The target is a DUF7698 domain-containing protein with this sequence: MKNAIYEKLAQDWKEHRIPKGEWNPEVLWAYKNTYAKNEHLDFKDLVEEEKIPALVKELRRVGINEFTISSSWGDLVSRLAVWQAEGARICGITTVLYEGTGIEPTEEKHAALLMKI

The starting design is a 72-residue minibinder with this sequence: MTKNFDLDLKNMSDEEVAEFGREILEAERNGESVIFSFAKENQEEALYLAIAILDDDLDEIIKTLLKIKKKQ

The two are predicted to dock like this:
């Protein structure tokens, strides 16, 4: 079953109902950059340390309690420390899908941390 | 301060890998930002390594690094 708030984001996007400033920019970025077949928003390892506290507060406020962090670059440890300081828990390693490139649609599997708040 | 650790370990002895792991943990304990450079094939191990560092678990750090080396 899809996450209800992710479905709300998709609907707001489709209907052009995203008023300026209503959604946290990192949530919007993750929505735009997470392959739609995934069950969770994937924040990757790219959310800057200073933005994580506000993002966690927003995620709690809107009821997004689970998300993933896939790593394609090595700035993971310092950012994870901030995620954990804000109360996010590492609950395991899972697989996320990236949309492949090329003429024929393909899917790439990437390792990710399953996070819960 | 940021320190980059390249996870290209194929030319290191197991003893050198253990020392590399101690350097990573010491950087973390000193409050330095630790960054890894790794090949796509080591993506899962990089996640386990990050967990081990956050847990301050040197044995697990070294074990994970040796696993990465073995794959190379």
């Amino acid at each position: 079953m899809k996450n209800a708030i992710y479905e709300k984001l998709a609907q707001d996007w489709k209907e052009h109902r995203i008023p300026k400033g209503e959604w946290n920019p990192e949530v919007l970025w993750a929505y735009k950059n997470t392959y739609a077949k995934n069950e969770h928003l994937d924040f990757k390892d790219l959310v800057e340390e200073e933005k994580i506290p506000a993002l966690v507060k927003e995620l709690r406020r809107v009821g997004i309690n689970e998300f993933t962090i896939s790593s394609s670059w090595g700035d993971l440890v310092s950012r994870l420390a901030v995620w954990q300081a804000e109360g996010a828990r590492i609950c395991g390693i899972t697989t996320v899908l990236y949309e492949g490139t090329g003429i024929e649609p393909t899917e790439e599997k990437h390792a990710a941390l399953l996070m819960k708040i | 301060m940021t320190k980059n650790f390249d996870l290209d370990l194929k030319n290191m002895s197991d003893e050198e890998v253990a020392e590399f792991g101690r350097e990573i943990l010491e950087a973390e304990r000193n409050g330095e930002s630790v960054i890894f450079s790794f090949a796509k094939e080591n993506q899962e191990e990089a996640l386990y390594l990050a967990i081990a560092i956050l847990d301050d678990d040197l044995d697990e750090i070294i074990k994970t690094l040796l696993k990465i080396k073995k794959k190379q």

The site on the target comprises a loop from S71 to D75, a helix carrying L76, V77, L80 and A81, and a strand surface that includes I90, I93 and E108 to L113. The binder lays its second helix across the target's helix and strands, while its second strand and the following loop meet the target's loop. All structures and changes in binding described here are computed, not measured. Each variant is made from the current lead, initially the starting design, and compared with it.

What happens with F to Y at position 38, in the loop after the binder's second strand?

Prediction: The variant is a comparable predicted binder, and the starting design stays. F38 rests against target S72 and W73, whereas Y38 hydrogen-bonds to target S71. Binder Q43 loses its own bond to the S71 backbone, so the added hydroxyl may simply trade one interaction for another.

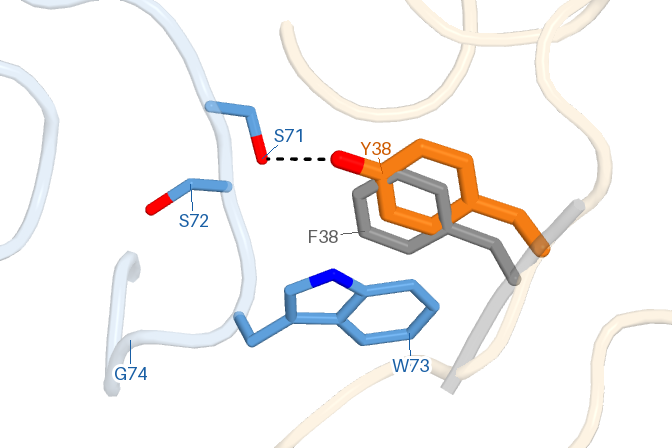
F to Y at position 38 beside target S71, S72, W73 and G74, with the old side chain gray, the new one orange and target residues blue. These views use one predicted model apiece and draw its polar contacts as dashes; the text follows the consensus of the predictions, so the two can differ.

What about E to H at position 28, in the first helix, with Q to E at position 43, in the second?

Prediction: This is a better predicted binder, and both substitutions are carried forward. H28 grazes target V77, where E28 had no steady contact. E43 keeps the glutamine's hydrogen bonds to target H110 and the A111 backbone, loses the one to the S71 backbone and touches W73. This variant alone cannot assign the gain to either substitution.

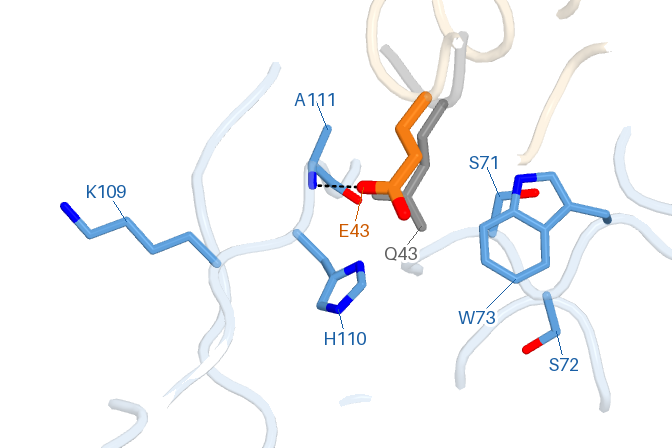
Q to E at position 43, with target S71, W73, H110 and A111.

How does V to Y at position 34, in the second strand, fare?

Prediction: It gives a poorer predicted binder. V34 lies against target V77, but Y34 meets target I93, adding a backbone-to-backbone hydrogen bond as the binder shifts. The larger ring may not fit the original arrangement.

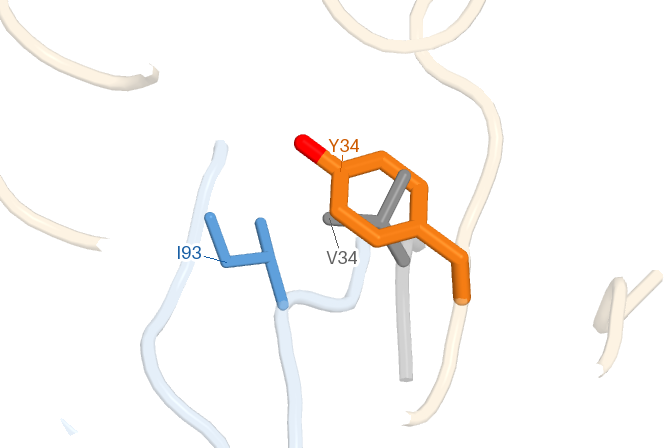
V to Y at position 34 near target I93, with the old binder laid onto the new pose.

What follows from L to Y at position 54, in the second helix?

Prediction: The result is a far poorer predicted binder. L54 nestles against V77, L80 and A81 on the target's helix, and with tyrosine the binder cannot be placed reliably. This nonpolar patch probably lacks room for a long, hydroxyl-tipped ring.

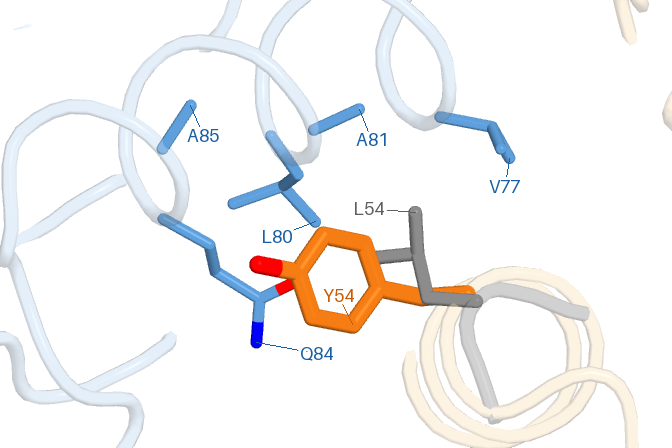
L to Y at position 54, laid onto the earlier pose, with target V77, L80, A81, Q84 and A85.

What do E to K at position 32 and K to R at position 40, both in loops, do together?

Prediction: They make a far poorer predicted binder, which adopts a different pose. Position 32 has no steady target contact before or after. K40 leans on target W73, while R40 only brushes target R89. The effects of the charge reversal and the arginine cannot be separated here.

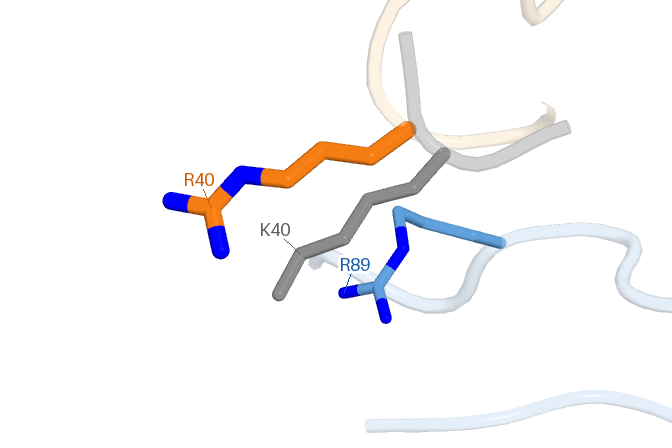
K to R at position 40 near target R89, with the old binder laid onto the new pose.

And E to T at loop position 32, alone?

Prediction: This too is a far poorer predicted binder with a different pose. Neither side chain steadily touches the target, so contacts do not explain the loss. E32 may help shape the binder's own loop.

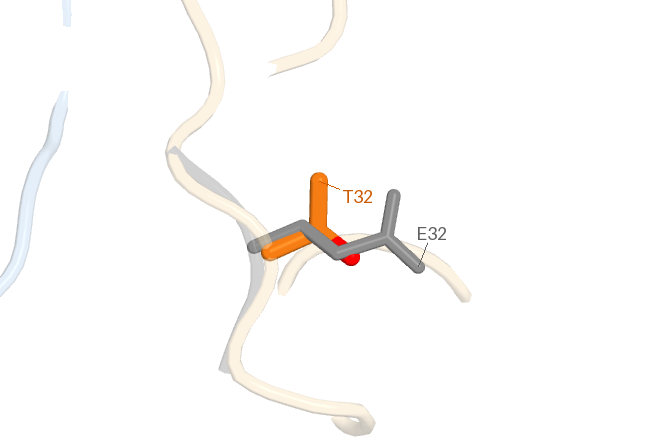
E to T at position 32, with the old binder laid onto the new pose and no target residue close enough to draw.

What comes of S to R at position 33, in the second strand?

Prediction: The variant is a far better predicted binder and becomes the current lead. S33 only skims target D75 and S78. R33 forms salt bridges with target E49 and D75 and a hydrogen bond with S78. Reaching these acidic groups with a long, positive side chain appears to outweigh the like charge of nearby target R79.

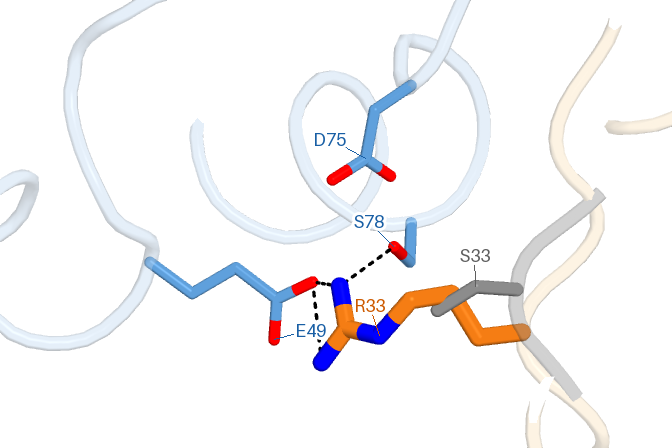
S to R at position 33, with target E49, D75 and S78.

How about F to Y at position 36, in the second strand, with E to L at position 43?

Prediction: The pair yields a poorer predicted binder. Y36 preserves the backbone hydrogen bond to target G74 and the contact with V77. L43 touches target S71, but its nonpolar side chain cannot keep the hydrogen bonds to H110 and the A111 backbone. That loss is a plausible cause, though the substitutions are not tested separately.

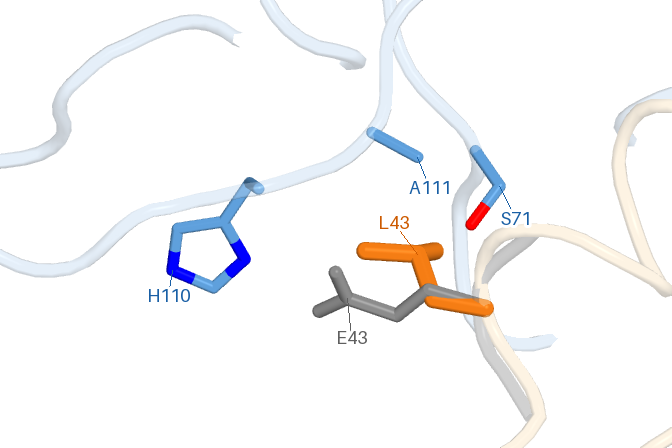
E to L at position 43, with target S71, H110 and A111.

What does R to Y at strand position 33 do?

Prediction: It makes a poorer predicted binder, so R33 stays. Tyrosine lies against target S78 but gives up the salt bridges to E49 and D75. This suggests that the position benefits from charge, which bulk alone does not replace.

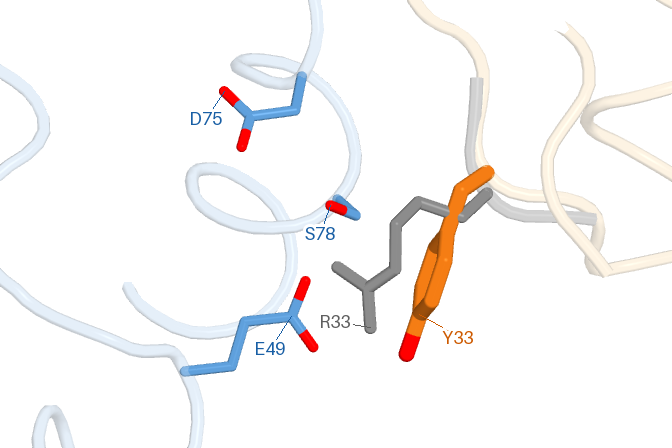
R to Y at position 33, with target E49, D75 and S78.

What is the effect of K to P at loop position 40?

Prediction: The variant is about as good a predicted binder and is not adopted. K40 touches target H110 and hydrogen-bonds to the K109 backbone. P40 instead meets target W73, as do binder F36 and A39, while binder R33 loses its salt bridge to target D75. The gains and losses seem to cancel.

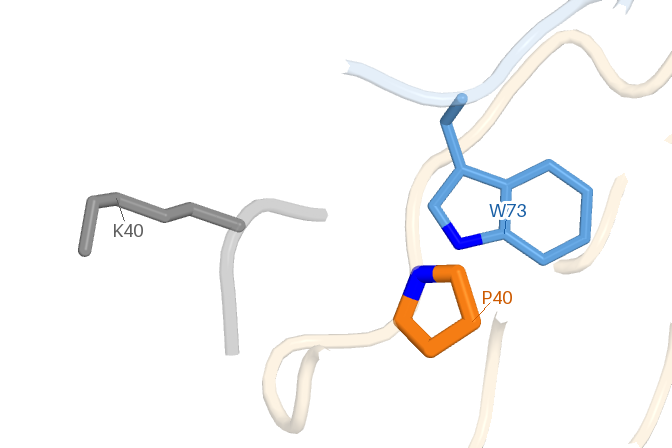
K to P at position 40 near target W73, with the old binder laid onto the new pose.

What if the second helix takes both L to Y at position 47 and A to Y at position 50?

Prediction: The design is a far poorer predicted binder. Y47 keeps the leucine's contacts with target I93 and A111 to L113, adding hydrogen bonds to the S71 and A111 backbone. Y50 extends beyond the alanine's partner, target L76, to G74, V77 and L80. However, binder E43 loses its hold on target H110. The rings may crowd a closely fitted surface despite their added contacts.

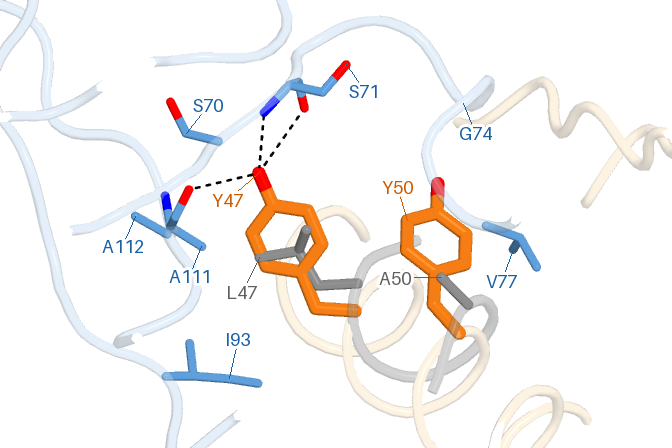
L to Y at position 47 and A to Y at position 50, with target S71, G74, V77, I93 and A111.

How do F to H at loop position 38 and E to Y at helix position 43 fare together?

Prediction: They give a poorer predicted binder. F38 lies along target S72, W73 and G74, whereas H38 finds no steady partner. Y43 still touches target H110 but lacks the glutamate's hydrogen bonds. Either loss could contribute.

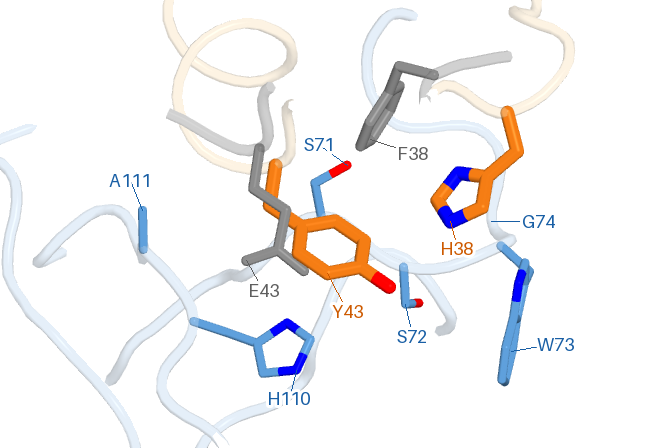
F to H at position 38 and E to Y at position 43, with target S71 to G74, H110 and A111.

What about F to R at position 36, in the second strand?

Prediction: This is a far poorer predicted binder. F36 sits against target V77 while its backbone hydrogen-bonds to G74. R36 does neither, making only glancing contact with the target's loop. A flexible, charged side chain seems ill suited to the valine's nonpolar surface.

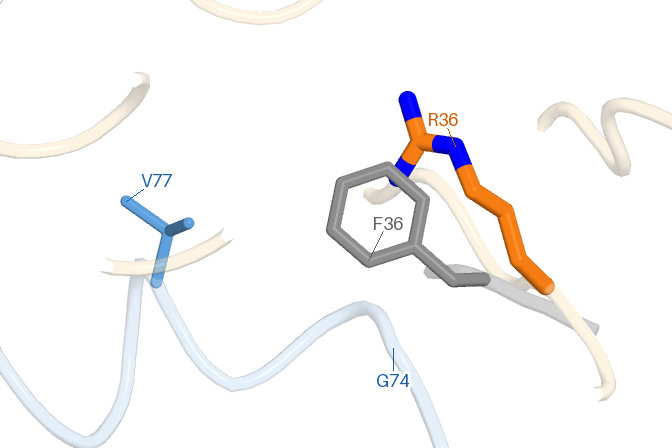
F to R at position 36, with target G74 and V77.

What happens with E to Q at position 43, which restores the starting residue?

Prediction: The variant is a better predicted binder and becomes the current lead. Q43 keeps the hydrogen bonds to target H110 and the A111 backbone and regains the one to the S71 backbone. An amide can donate as well as accept hydrogen bonds, which probably suits this spot. The result also hints that H28 drove the earlier paired gain, although R33 has arrived since.

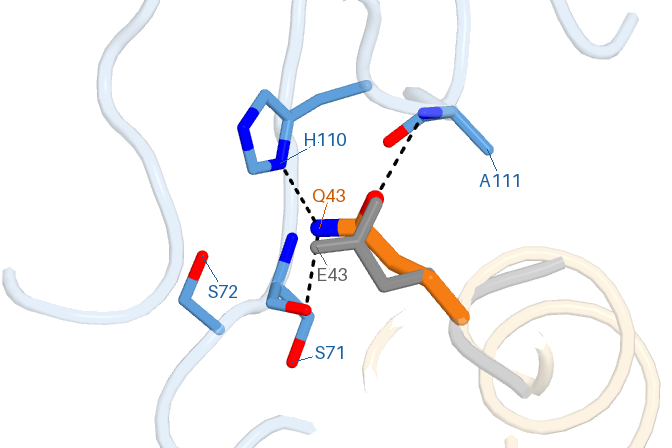
E to Q at position 43, with target S71, S72, H110 and A111.

How does L to E at helix position 54 turn out?

Prediction: It produces a far poorer predicted binder. E54 still touches target L80 and A81 but loses V77, and as the pose shifts, binder K40 parts from target K109 and H110. Placing a charge against this nonpolar patch is likely to be costly.

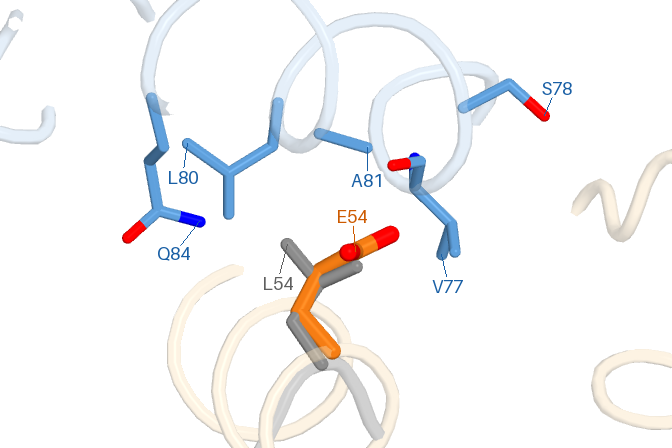
L to E at position 54, with target V77, S78, L80, A81 and Q84.

What follows from Q to T at helix position 43?

Prediction: The result is a far poorer predicted binder. T43 only grazes target S71 and W73, and the glutamine's hydrogen bonds disappear. Binder F38 also leaves target S72 and G74. Threonine is polar, but apparently too short to span the target's loop and strand.

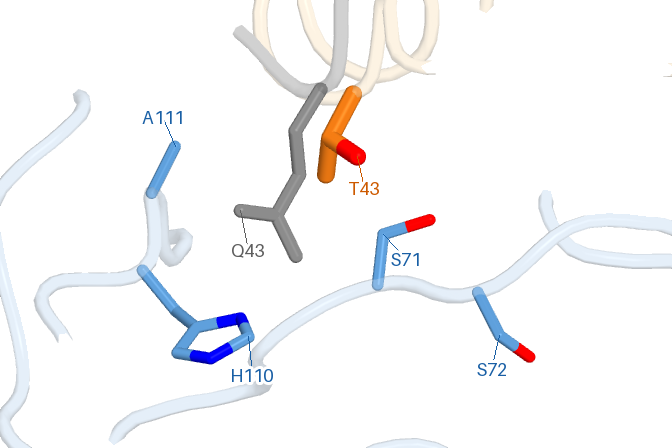
Q to T at position 43, with target S71, S72, H110 and A111.

What do F to R at loop position 38 and E to I at position 44, in the second helix, do together?

Prediction: They make a poorer predicted binder. R38 loses the ring's contacts with target S72 and G74. E44 rests on target I93 and A111, while I44, though more hydrophobic, hardly reaches A111. Both positions lose contact, so neither can be singled out.

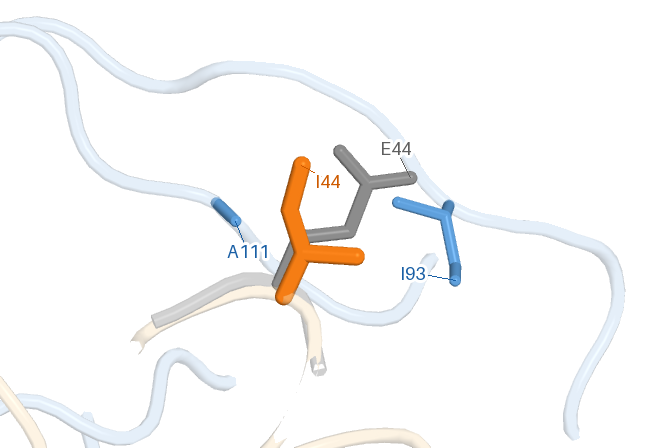
E to I at position 44, with target I93 and A111.

And Q to K at helix position 43?

Prediction: The variant is a poorer predicted binder. K43 still touches and hydrogen-bonds to target H110, but the bonds to the S71 and A111 backbone are gone. Lysine seems to have the reach without the amide's bonding geometry.

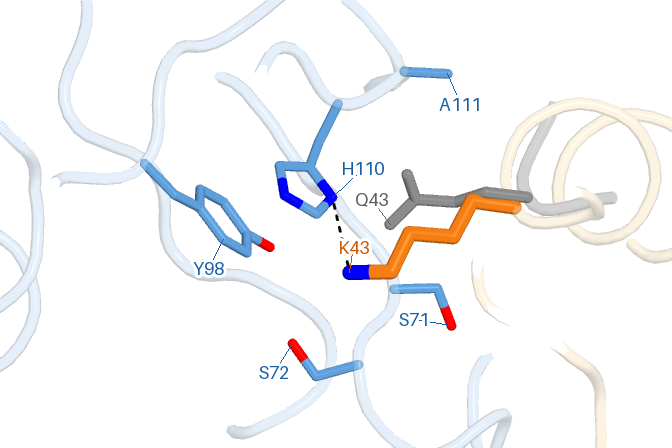
Q to K at position 43, with target S71, S72, Y98, H110 and A111.

What comes of F to V at strand position 36?

Prediction: It gives a far poorer predicted binder. V36 retains the backbone hydrogen bond to target G74 but no longer reaches V77. Backbone pairing with a small nonpolar side chain appears insufficient here.

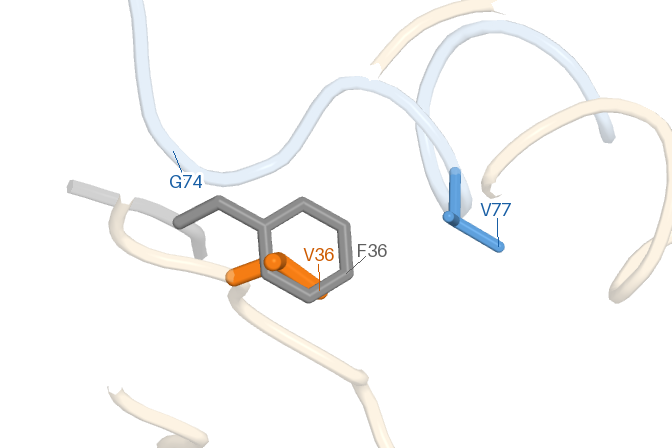
F to V at position 36, with target G74 and V77.

The best design overall carries E to H at position 28 and S to R at position 33, with glutamine back at position 43. It is a far better predicted binder than the start, and its interface is modelled with confidence.

Its sequence is: MTKNFDLDLKNMSDEEVAEFGREILEAHRNGERVIFSFAKENQEEALYLAIAILDDDLDEIIKTLLKIKKKQ

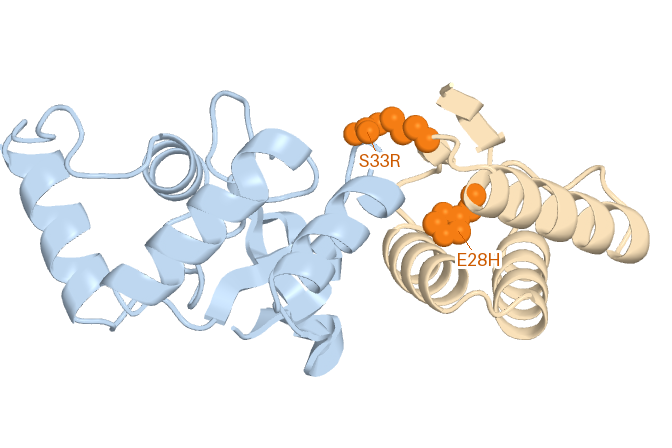
The whole final complex, with the target pale blue, the binder pale orange and the side chains that differ from the start as orange spheres.

What does this target want from a binder?

On the binder's second strand, the predictions favor arginine at position 33, facing target E49 and D75, and phenylalanine at position 36, covering target V77 while its backbone pairs with G74. In the next loop they favor phenylalanine or tyrosine at position 38 and tolerate lysine or proline at position 40. On the second helix they favor glutamine at position 43, linking target S71, H110 and A111, and a nonpolar face made of L47, A50 and L54. H28 is retained, though its light contact explains little.

The predictions argue against tyrosine or glutamate at position 54, paired tyrosines at positions 47 and 50, tyrosine at position 33 or 34, arginine or valine at position 36, and side chains at position 43 that give up the amide's hydrogen bonds. They also favor keeping binder E32, even though it makes no steady contact with the target.